Side-chain replacements in a minibinder against a Caldilineae peptidase A2 domain protein

The surface covered by the binder comprised a short helix, the loop and strand that follow it, and an adjacent patch of loops and strands rich in acidic side chains. It belonged to a peptidase A2 domain-containing protein from Caldilineae, and the binder was a helical minibinder of 85 residues. All structures and binding effects described here were predicted by computation, not measured.

Target sequence: MKIQSWHQSDYNQDYTPPAPVLAIQIAGPEAGDWQTVRFAFVDSGADTSIVPRDLLIRIAAAEWDQAWLRSQWGESRLVYRYEIDLMIADRVFPSVLVVEDDMGDEVILGRDFINRLRLLLDGPAGTASLLE

Starting binder sequence: MAKNFVKRAREVSKNDEEFYELAYIYNQLHKAVRKGDDKKVEEYLKKLKEEAKKRGMKDVDKFIKEMKEYLERYRKRFEKWQAQQ

Backbone model:
């Protein structure tokens, strides 16, 4: 089997056990003023990608819409989605929709984004790789 | 020049709250473009220009011209996105 990788990141060792992450850059639409996110967490258990509110404001991300997020208690809260441009290495993914997080400081890449990637998580090696 | 919005707005904002006031207008411009609401686009561009002038921004006319050019690129990009959905 032939494996061709175009990007590889080491797991974030600040966590126990270590966490799979990708190094990415984000910007507002068409901005090109890329801000580095060293540890964007890979979370296949999340259906949507999440970016801290402070970071979205810093890059002047474009507010897209509102969506209802339902809790396990049946309560719903209104969350805002934003449009960003996302880059990994030298590849740009425009118009990525993300949900703001007003409480945390972590960027989470959920299934809405990672399903667009050929992603290999190699736990023994402690690496996340993006394949052709 | 969309990267210039953040820099230009920060230059004339004393704090985060003043920056948020300009960012609000910027967000409304994106929403108006997506809805095809040209009247709202003109209203918010006028509001952005007035607020930038009030704050003493240099080269306000250039800033607004660049914003208009950016919004046209954004419109085309959004239309392409819609066609792919």
């Amino acid at each position: 089997m032939k494996i061709q990788s175009w990007h590889q990141s080491d797991y974030n060792q600040d966590y126990t056990p270590p966490a799979p992450v990708l190094a990415i850059q984000i910007a507002g639409p068409e901005a090109g003023d890329w801000q580095t996110v060293r540890f964007a967490f890979v979370d296949s258990g999340a259906d949507t990608s999440i970016v801290p509110r402070d970071l979205l404001i810093r890059i002047a991300a474009a507010e897209w819409d509102q969506a209802w997020l339902r809790s396990q208690w049946g309560e719903s809260r209104l969350v805002y989605r934003y449009e960003i441009d996302l880059m990994i290495a030298d590849r740009v993914f425009p118009s990525v929709l993300v949900v703001e997080d007003d409480m945390g400081d972590e960027v989470i890449l959920g299934r809405d984004f990672i399903n667009r990637l050929r992603l290999l998580l190699d736990g023994p090696a402690g690496t996340a790789s993006l394949l052709e | 020049m969309a990267k210039n919005f953040v820099k230009r707005a920060r230059e004339v904002s004393k704090n985060d709250e003043e920056f948020y006031e300009l960012a609000y207008i910027y967000n409304q411009l994106h929403k108006a473009v997506r809805k095809g609401d040209d009247k709202k686009v003109e209203e918010y561009l006028k509001k952005l220009k007035e607020e930038a002038k009030k704050r003493g921004m240099k080269d306000v006319d250039k800033f607004i011209k660049e914003m208009k050019e950016y919004l046209e690129r954004y419109r085309k990009r959004f239309e392409k996105w819609q066609a792919q959905q």

At the outset, helix 2 of the binder lay along the target from Ile57 to Trp64, while helix 4 faced the target's Pro29, Glu30, Glu83 and Asp85. Each variant was made from the best design so far, the incumbent, and compared with it.

The first variant, A23Y, was predicted to boost binding greatly. Ala23, in helix 2, had made no steady contact, whereas tyrosine packed against the target's Ile57 and Ala60 and hydrogen-bonded to the backbone of Ala61. The binder's Tyr26 also gained a hydrogen bond to the backbone of Ala60. The larger side chain probably bridged a gap that alanine could not span, and this variant became the incumbent.

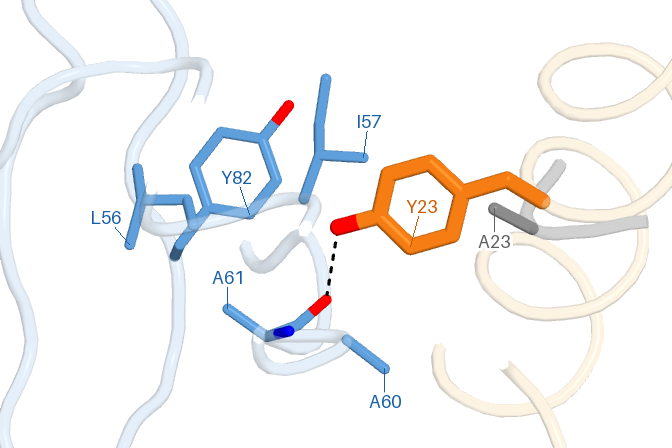
A23Y beside target Leu56, Ile57, Ala60, Ala61 and Tyr82, with the old side chain gray, the new one orange and target residues blue. Each close-up shows one of several predicted models, with close polar atoms joined by dashes; only those that persist from model to model count as bonds in the text.

M1S left predicted binding essentially unchanged and was not kept. The binder's terminal methionine had only grazed the target's Glu30 and Ala31, so little was given up when serine made no steady contact.

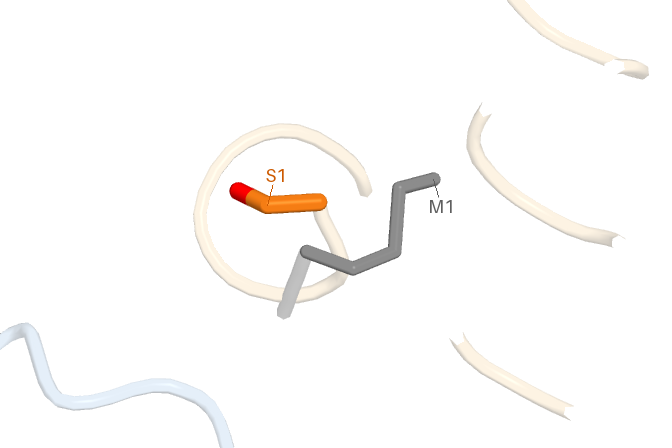
M1S, with no target residue near enough to be drawn.

R10D, in helix 1, likewise had no appreciable predicted effect. Arginine had brushed the target's Ile57 and aspartate made no lasting contact, suggesting that the position was too peripheral for a charge reversal to matter. The incumbent stood.

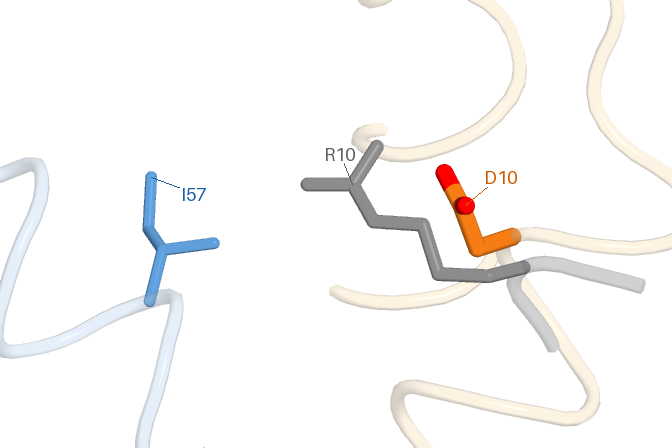
R10D with target Ile57.

With R34K, binding was predicted to stay about the same, and arginine was retained. In helix 2, Arg34 hydrogen-bonded to the backbone of the target's Glu63 and Trp64 and packed on Trp64. Lysine, also long and positively charged, reproduced these interactions, although the binder's Lys31 lost its packing and salt bridge with Glu63.

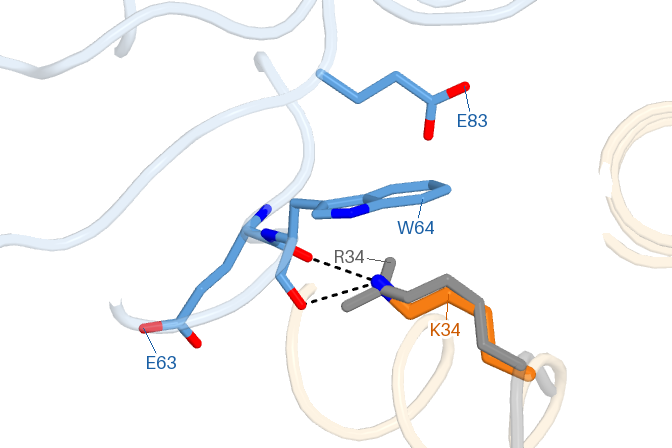
R34K with target Glu63, Trp64 and Glu83.

R73E, in helix 4, was predicted neither to boost nor to diminish binding, and was set aside. Both arginine and glutamate only skimmed the target's Glu30. Other contacts shifted with no apparent net effect: the salt bridge to the target's Glu63 passed from Lys31 to Arg34, and Tyr74 gained a backbone hydrogen bond while Tyr26 lost one.

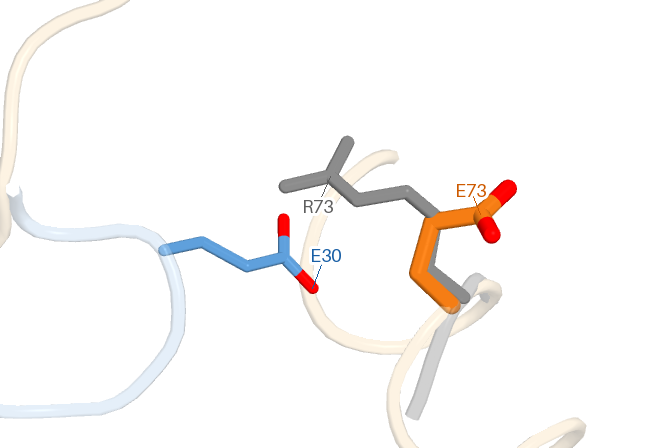
R73E with target Glu30, the old binder overlaid on the new pose.

Y70M was predicted to boost binding. In helix 4, Tyr70 had packed on the target's Glu30 and hydrogen-bonded to the backbone of Pro29, and methionine kept only the packing. However, the binder's Arg73 now settled against Glu30, forming a salt bridge and a hydrogen bond to its backbone. The slimmer, more flexible methionine may have made room for this, outweighing the lost bond and the loss of packing by the binder's Lys31 and Trp81. The new incumbent was A23Y/Y70M.

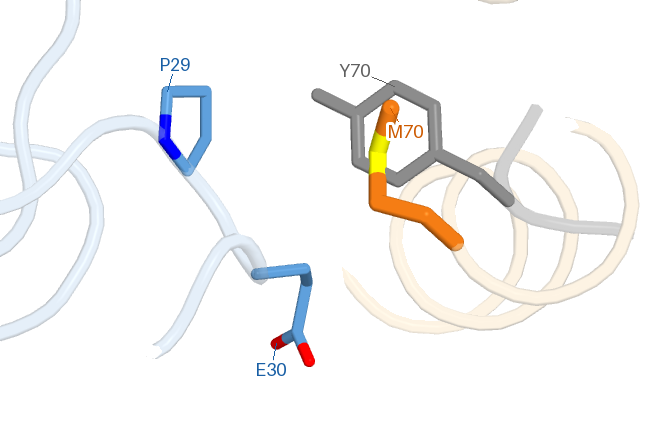
Y70M with target Pro29 and Glu30.

E17K made no real difference to predicted binding and was not adopted. Neither side chain at this helix 2 position held a contact with the target, which would explain the indifference to charge.

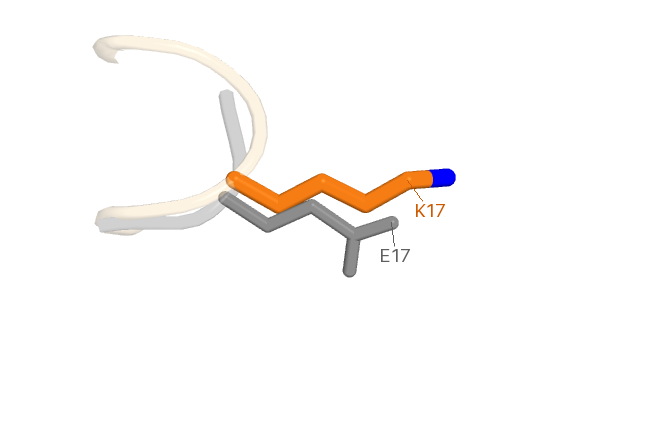
E17K, with no target residue in drawing range.

Predicted binding also held level with K3L, in the binder's N-terminal loop. Lys3 had no steady contact in the incumbent, and leucine just reached the target's Ala31. Although the binder's Tyr23 picked up packing on Ala60, which had lapsed in the incumbent, the replacement was not carried forward.

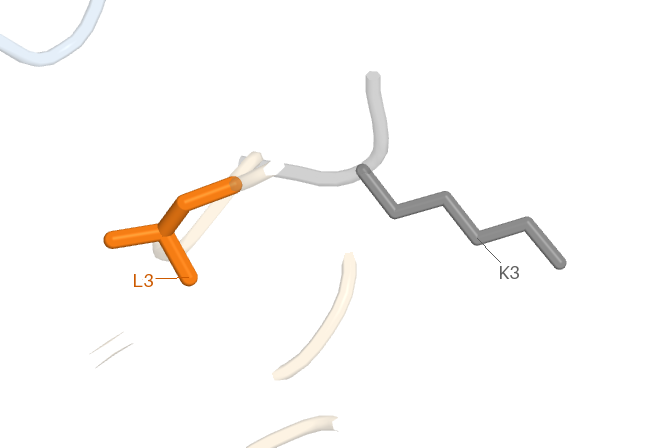
K3L, with the old binder overlaid on the new pose and no target residue close enough to show.

Y20D was predicted to diminish binding and was rejected. From helix 2, Tyr20 had packed on Ile57 of the target helix, and aspartate lost that contact. A short, charged side chain is a poor partner for isoleucine, so the loss of nonpolar cover was the likely cause.

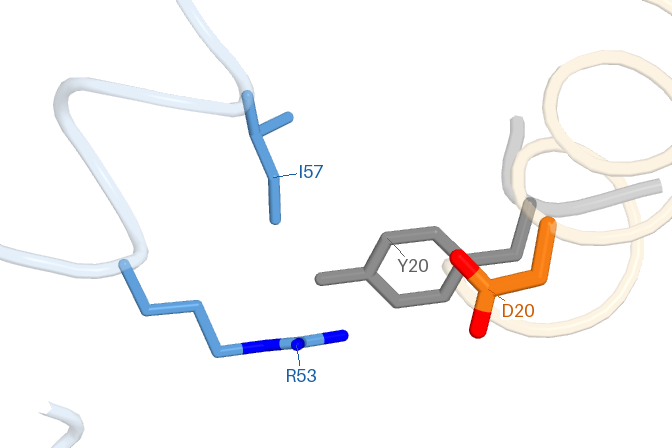
Y20D with target Arg53 and Ile57.

R34V, too, was predicted to diminish binding. Valine is short and has no side-chain hydrogen-bond donor, and it kept none of arginine's contacts with the target's Glu63 and Trp64. Further away, Met70 lost its packing on Glu30 and Arg73 its backbone hydrogen bond, while the binder's Phe5, Val6 and Tyr23 gained packing around the target helix. This suggested that the binder had shifted once its hold on the strand was released. The variant was discarded.

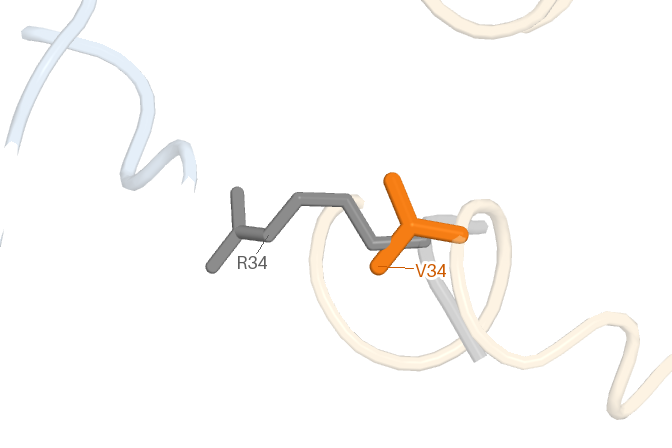
R34V, with the old binder overlaid on the new pose and no target residue near enough to appear.

For K31R, in helix 2, the prediction was of essentially unaltered binding. Arginine formed the same salt bridge with the target's Glu63 as lysine had, so either positive side chain appeared to serve. Lysine stayed.

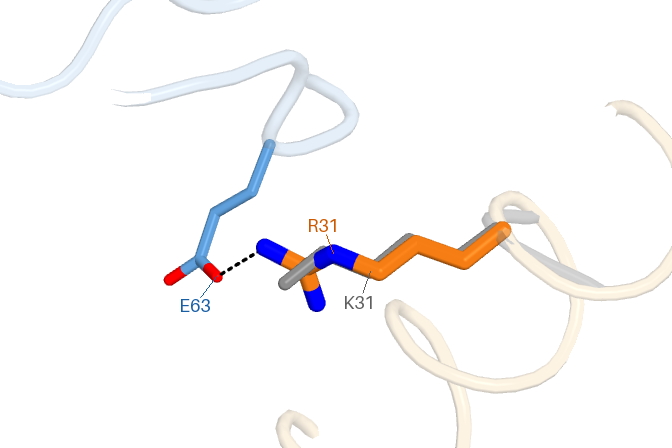
K31R with target Glu63.

R34W was predicted to diminish binding severely and was dropped. Tryptophan packed on the target's Trp64, Asp65 and Gln66 but made none of arginine's hydrogen bonds to the strand backbone. Elsewhere, the binder's Tyr26 and Arg73 lost their backbone hydrogen bonds and Met70 its packing. The rigid ring may have displaced the binder, and added packing evidently did not compensate.

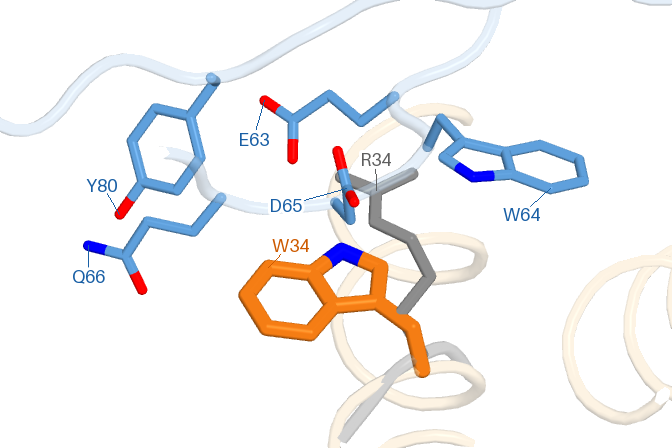
R34W with target Glu63, Trp64, Asp65, Gln66 and Tyr80, the old binder overlaid on the new pose.

Y23F, which removed only a hydroxyl group, was predicted to diminish binding. Phenylalanine packed on the target's Ile57 and Ala60 but could not hydrogen-bond to the backbone of Ala61. The comparison implied that part of tyrosine's advantage lay in that bond and not in bulk alone, and Tyr23 was retained.

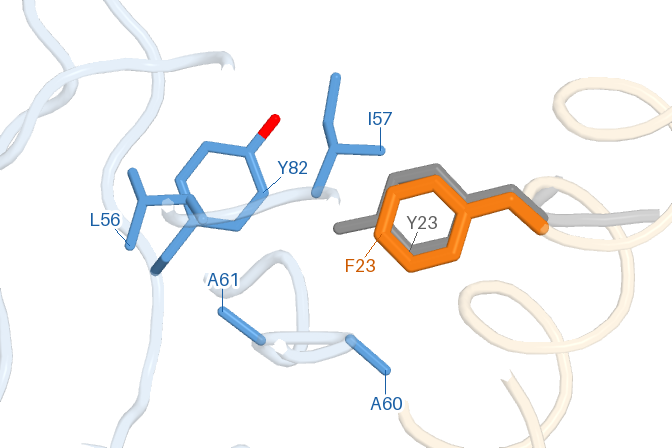
Y23F with target Leu56, Ile57, Ala60, Ala61 and Tyr82.

Binding was also predicted to diminish with R34Q, which was not kept. Glutamine still hydrogen-bonded to the backbone of the target's Trp64, but lost the bond to Glu63 and the packing on Trp64. The binder's Asn27 and Arg73 also lost their backbone hydrogen bonds. Since lysine alone had matched arginine here, the position seemed to require both reach and a positively charged donor group.

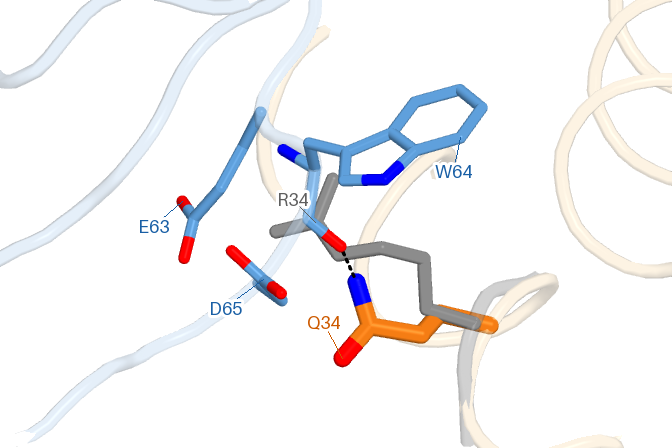
R34Q with target Glu63, Trp64 and Asp65, the old binder overlaid on the new pose.

R77E was predicted to diminish binding. From helix 4, Arg77 formed salt bridges with the target's Glu30, Glu83 and Asp85, hydrogen-bonded to Ser95, and packed on Pro29, Glu30 and Pro94. Glutamate kept only the packing on Glu30 and placed a like charge beside it. Losing this network probably accounted for the decline, and the incumbent remained.

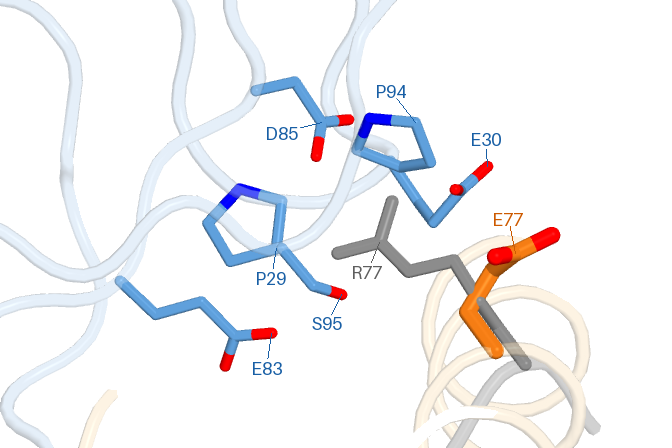
R77E with target Pro29, Glu30, Glu83, Asp85, Pro94 and Ser95.

R77I was predicted to diminish binding sharply and was also rejected. Isoleucine packed on the target's Glu30 alone, leaving the acidic cluster without arginine's countercharge. Because an uncharged residue did so poorly, the missing interactions seemed more important at this position than repulsion. The contacts did not explain why isoleucine fared worse than glutamate.

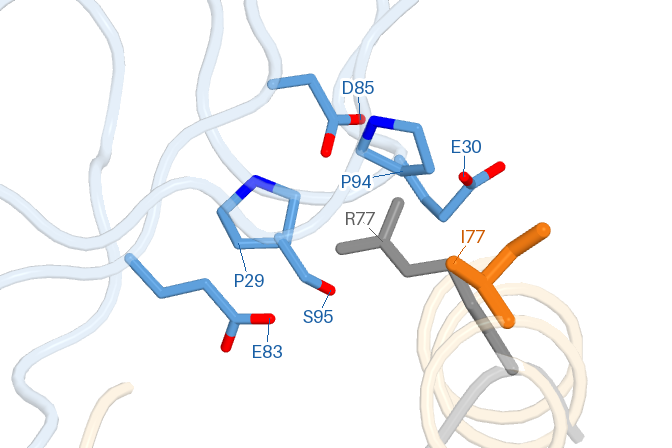
R77I with target Pro29, Glu30, Glu83, Asp85, Pro94 and Ser95.

N4P produced no notable change in predicted binding and was not taken up. In the N-terminal loop, Asn4 had hydrogen-bonded to and packed on the target's Asp33, and proline preserved just the packing. The bond may have been worth little, or was offset by new packing from the binder's Val6 and Tyr23.

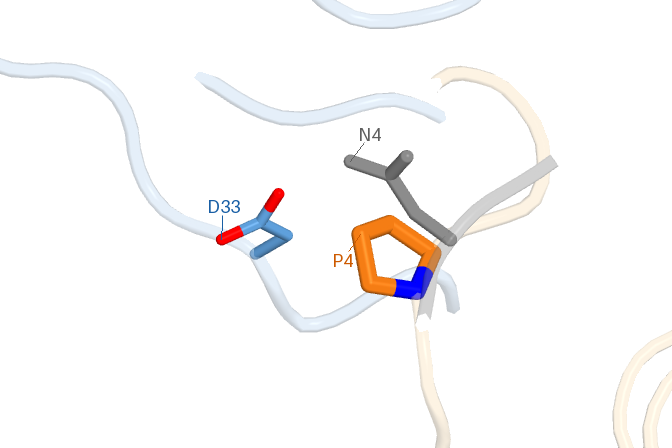
N4P with target Asp33.

F78Y, in helix 4, was predicted to be neutral for binding. Both rings packed on the target's Trp64, and the added hydroxyl found no partner on the target, so phenylalanine was left in place.

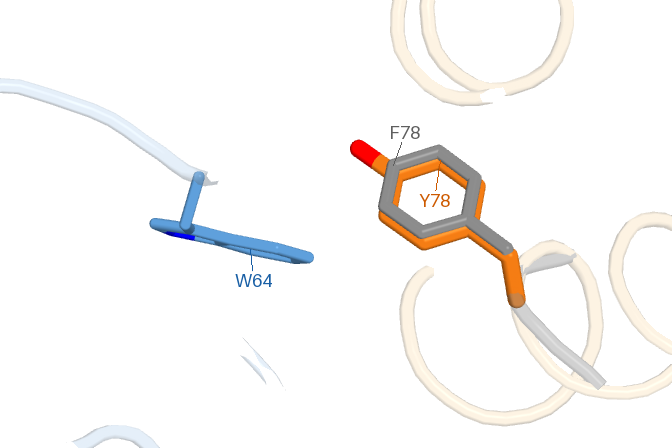
F78Y with target Trp64.

Y74I was predicted to diminish binding and was not retained. Tyr74, also in helix 4, had packed on the target's Pro29 and Glu83 and hydrogen-bonded to Glu83. Isoleucine packed on Pro29 and Glu30 but no longer reached Glu83. That lost contact was the probable cause, though the contributions of ring and hydroxyl were not separated.

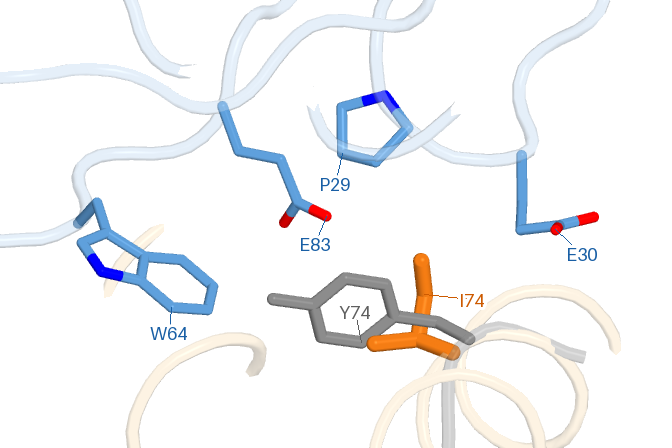
Y74I with target Pro29, Glu30, Trp64 and Glu83.

The best design overall was therefore A23Y/Y70M, which had a confidently modelled interface and was predicted to bind far better than the starting design.

Final binder sequence: MAKNFVKRAREVSKNDEEFYELYYIYNQLHKAVRKGDDKKVEEYLKKLKEEAKKRGMKDVDKFIKEMKEMLERYRKRFEKWQAQQ

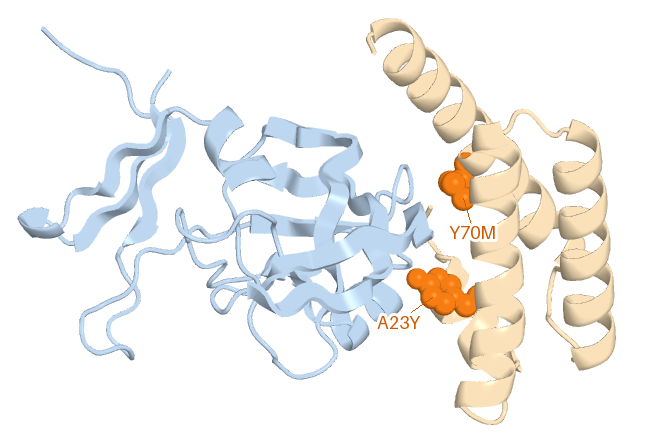
The final complex, with the target pale blue, the binder pale orange and the side chains that differ from the start as orange spheres.

Taken together, the predictions favored a binder that combined nonpolar packing with hydrogen bonds to the target's exposed backbone. In helix 2, they favored a ring at position 20 to cover the target's Ile57, tyrosine at 23 to reach the backbone of Ala61, and arginine or lysine at 34 to hold the backbone of Glu63 and Trp64. In helix 4, they favored arginine at 77 within the target's acidic cluster, tyrosine at 74 against Glu83, and methionine over tyrosine at 70, where it accompanied closer contact between Arg73 and the target's Glu30. Lysine or arginine served at binder position 31 and phenylalanine or tyrosine at 78, while positions 1, 3, 4, 10 and 17 tolerated the replacements tried. The changes to avoid, according to the predictions, were aspartate at 20, loss of the hydroxyl at 23, a short, neutral or bulky aromatic residue at 34, isoleucine at 74, and removal of the positive charge at 77.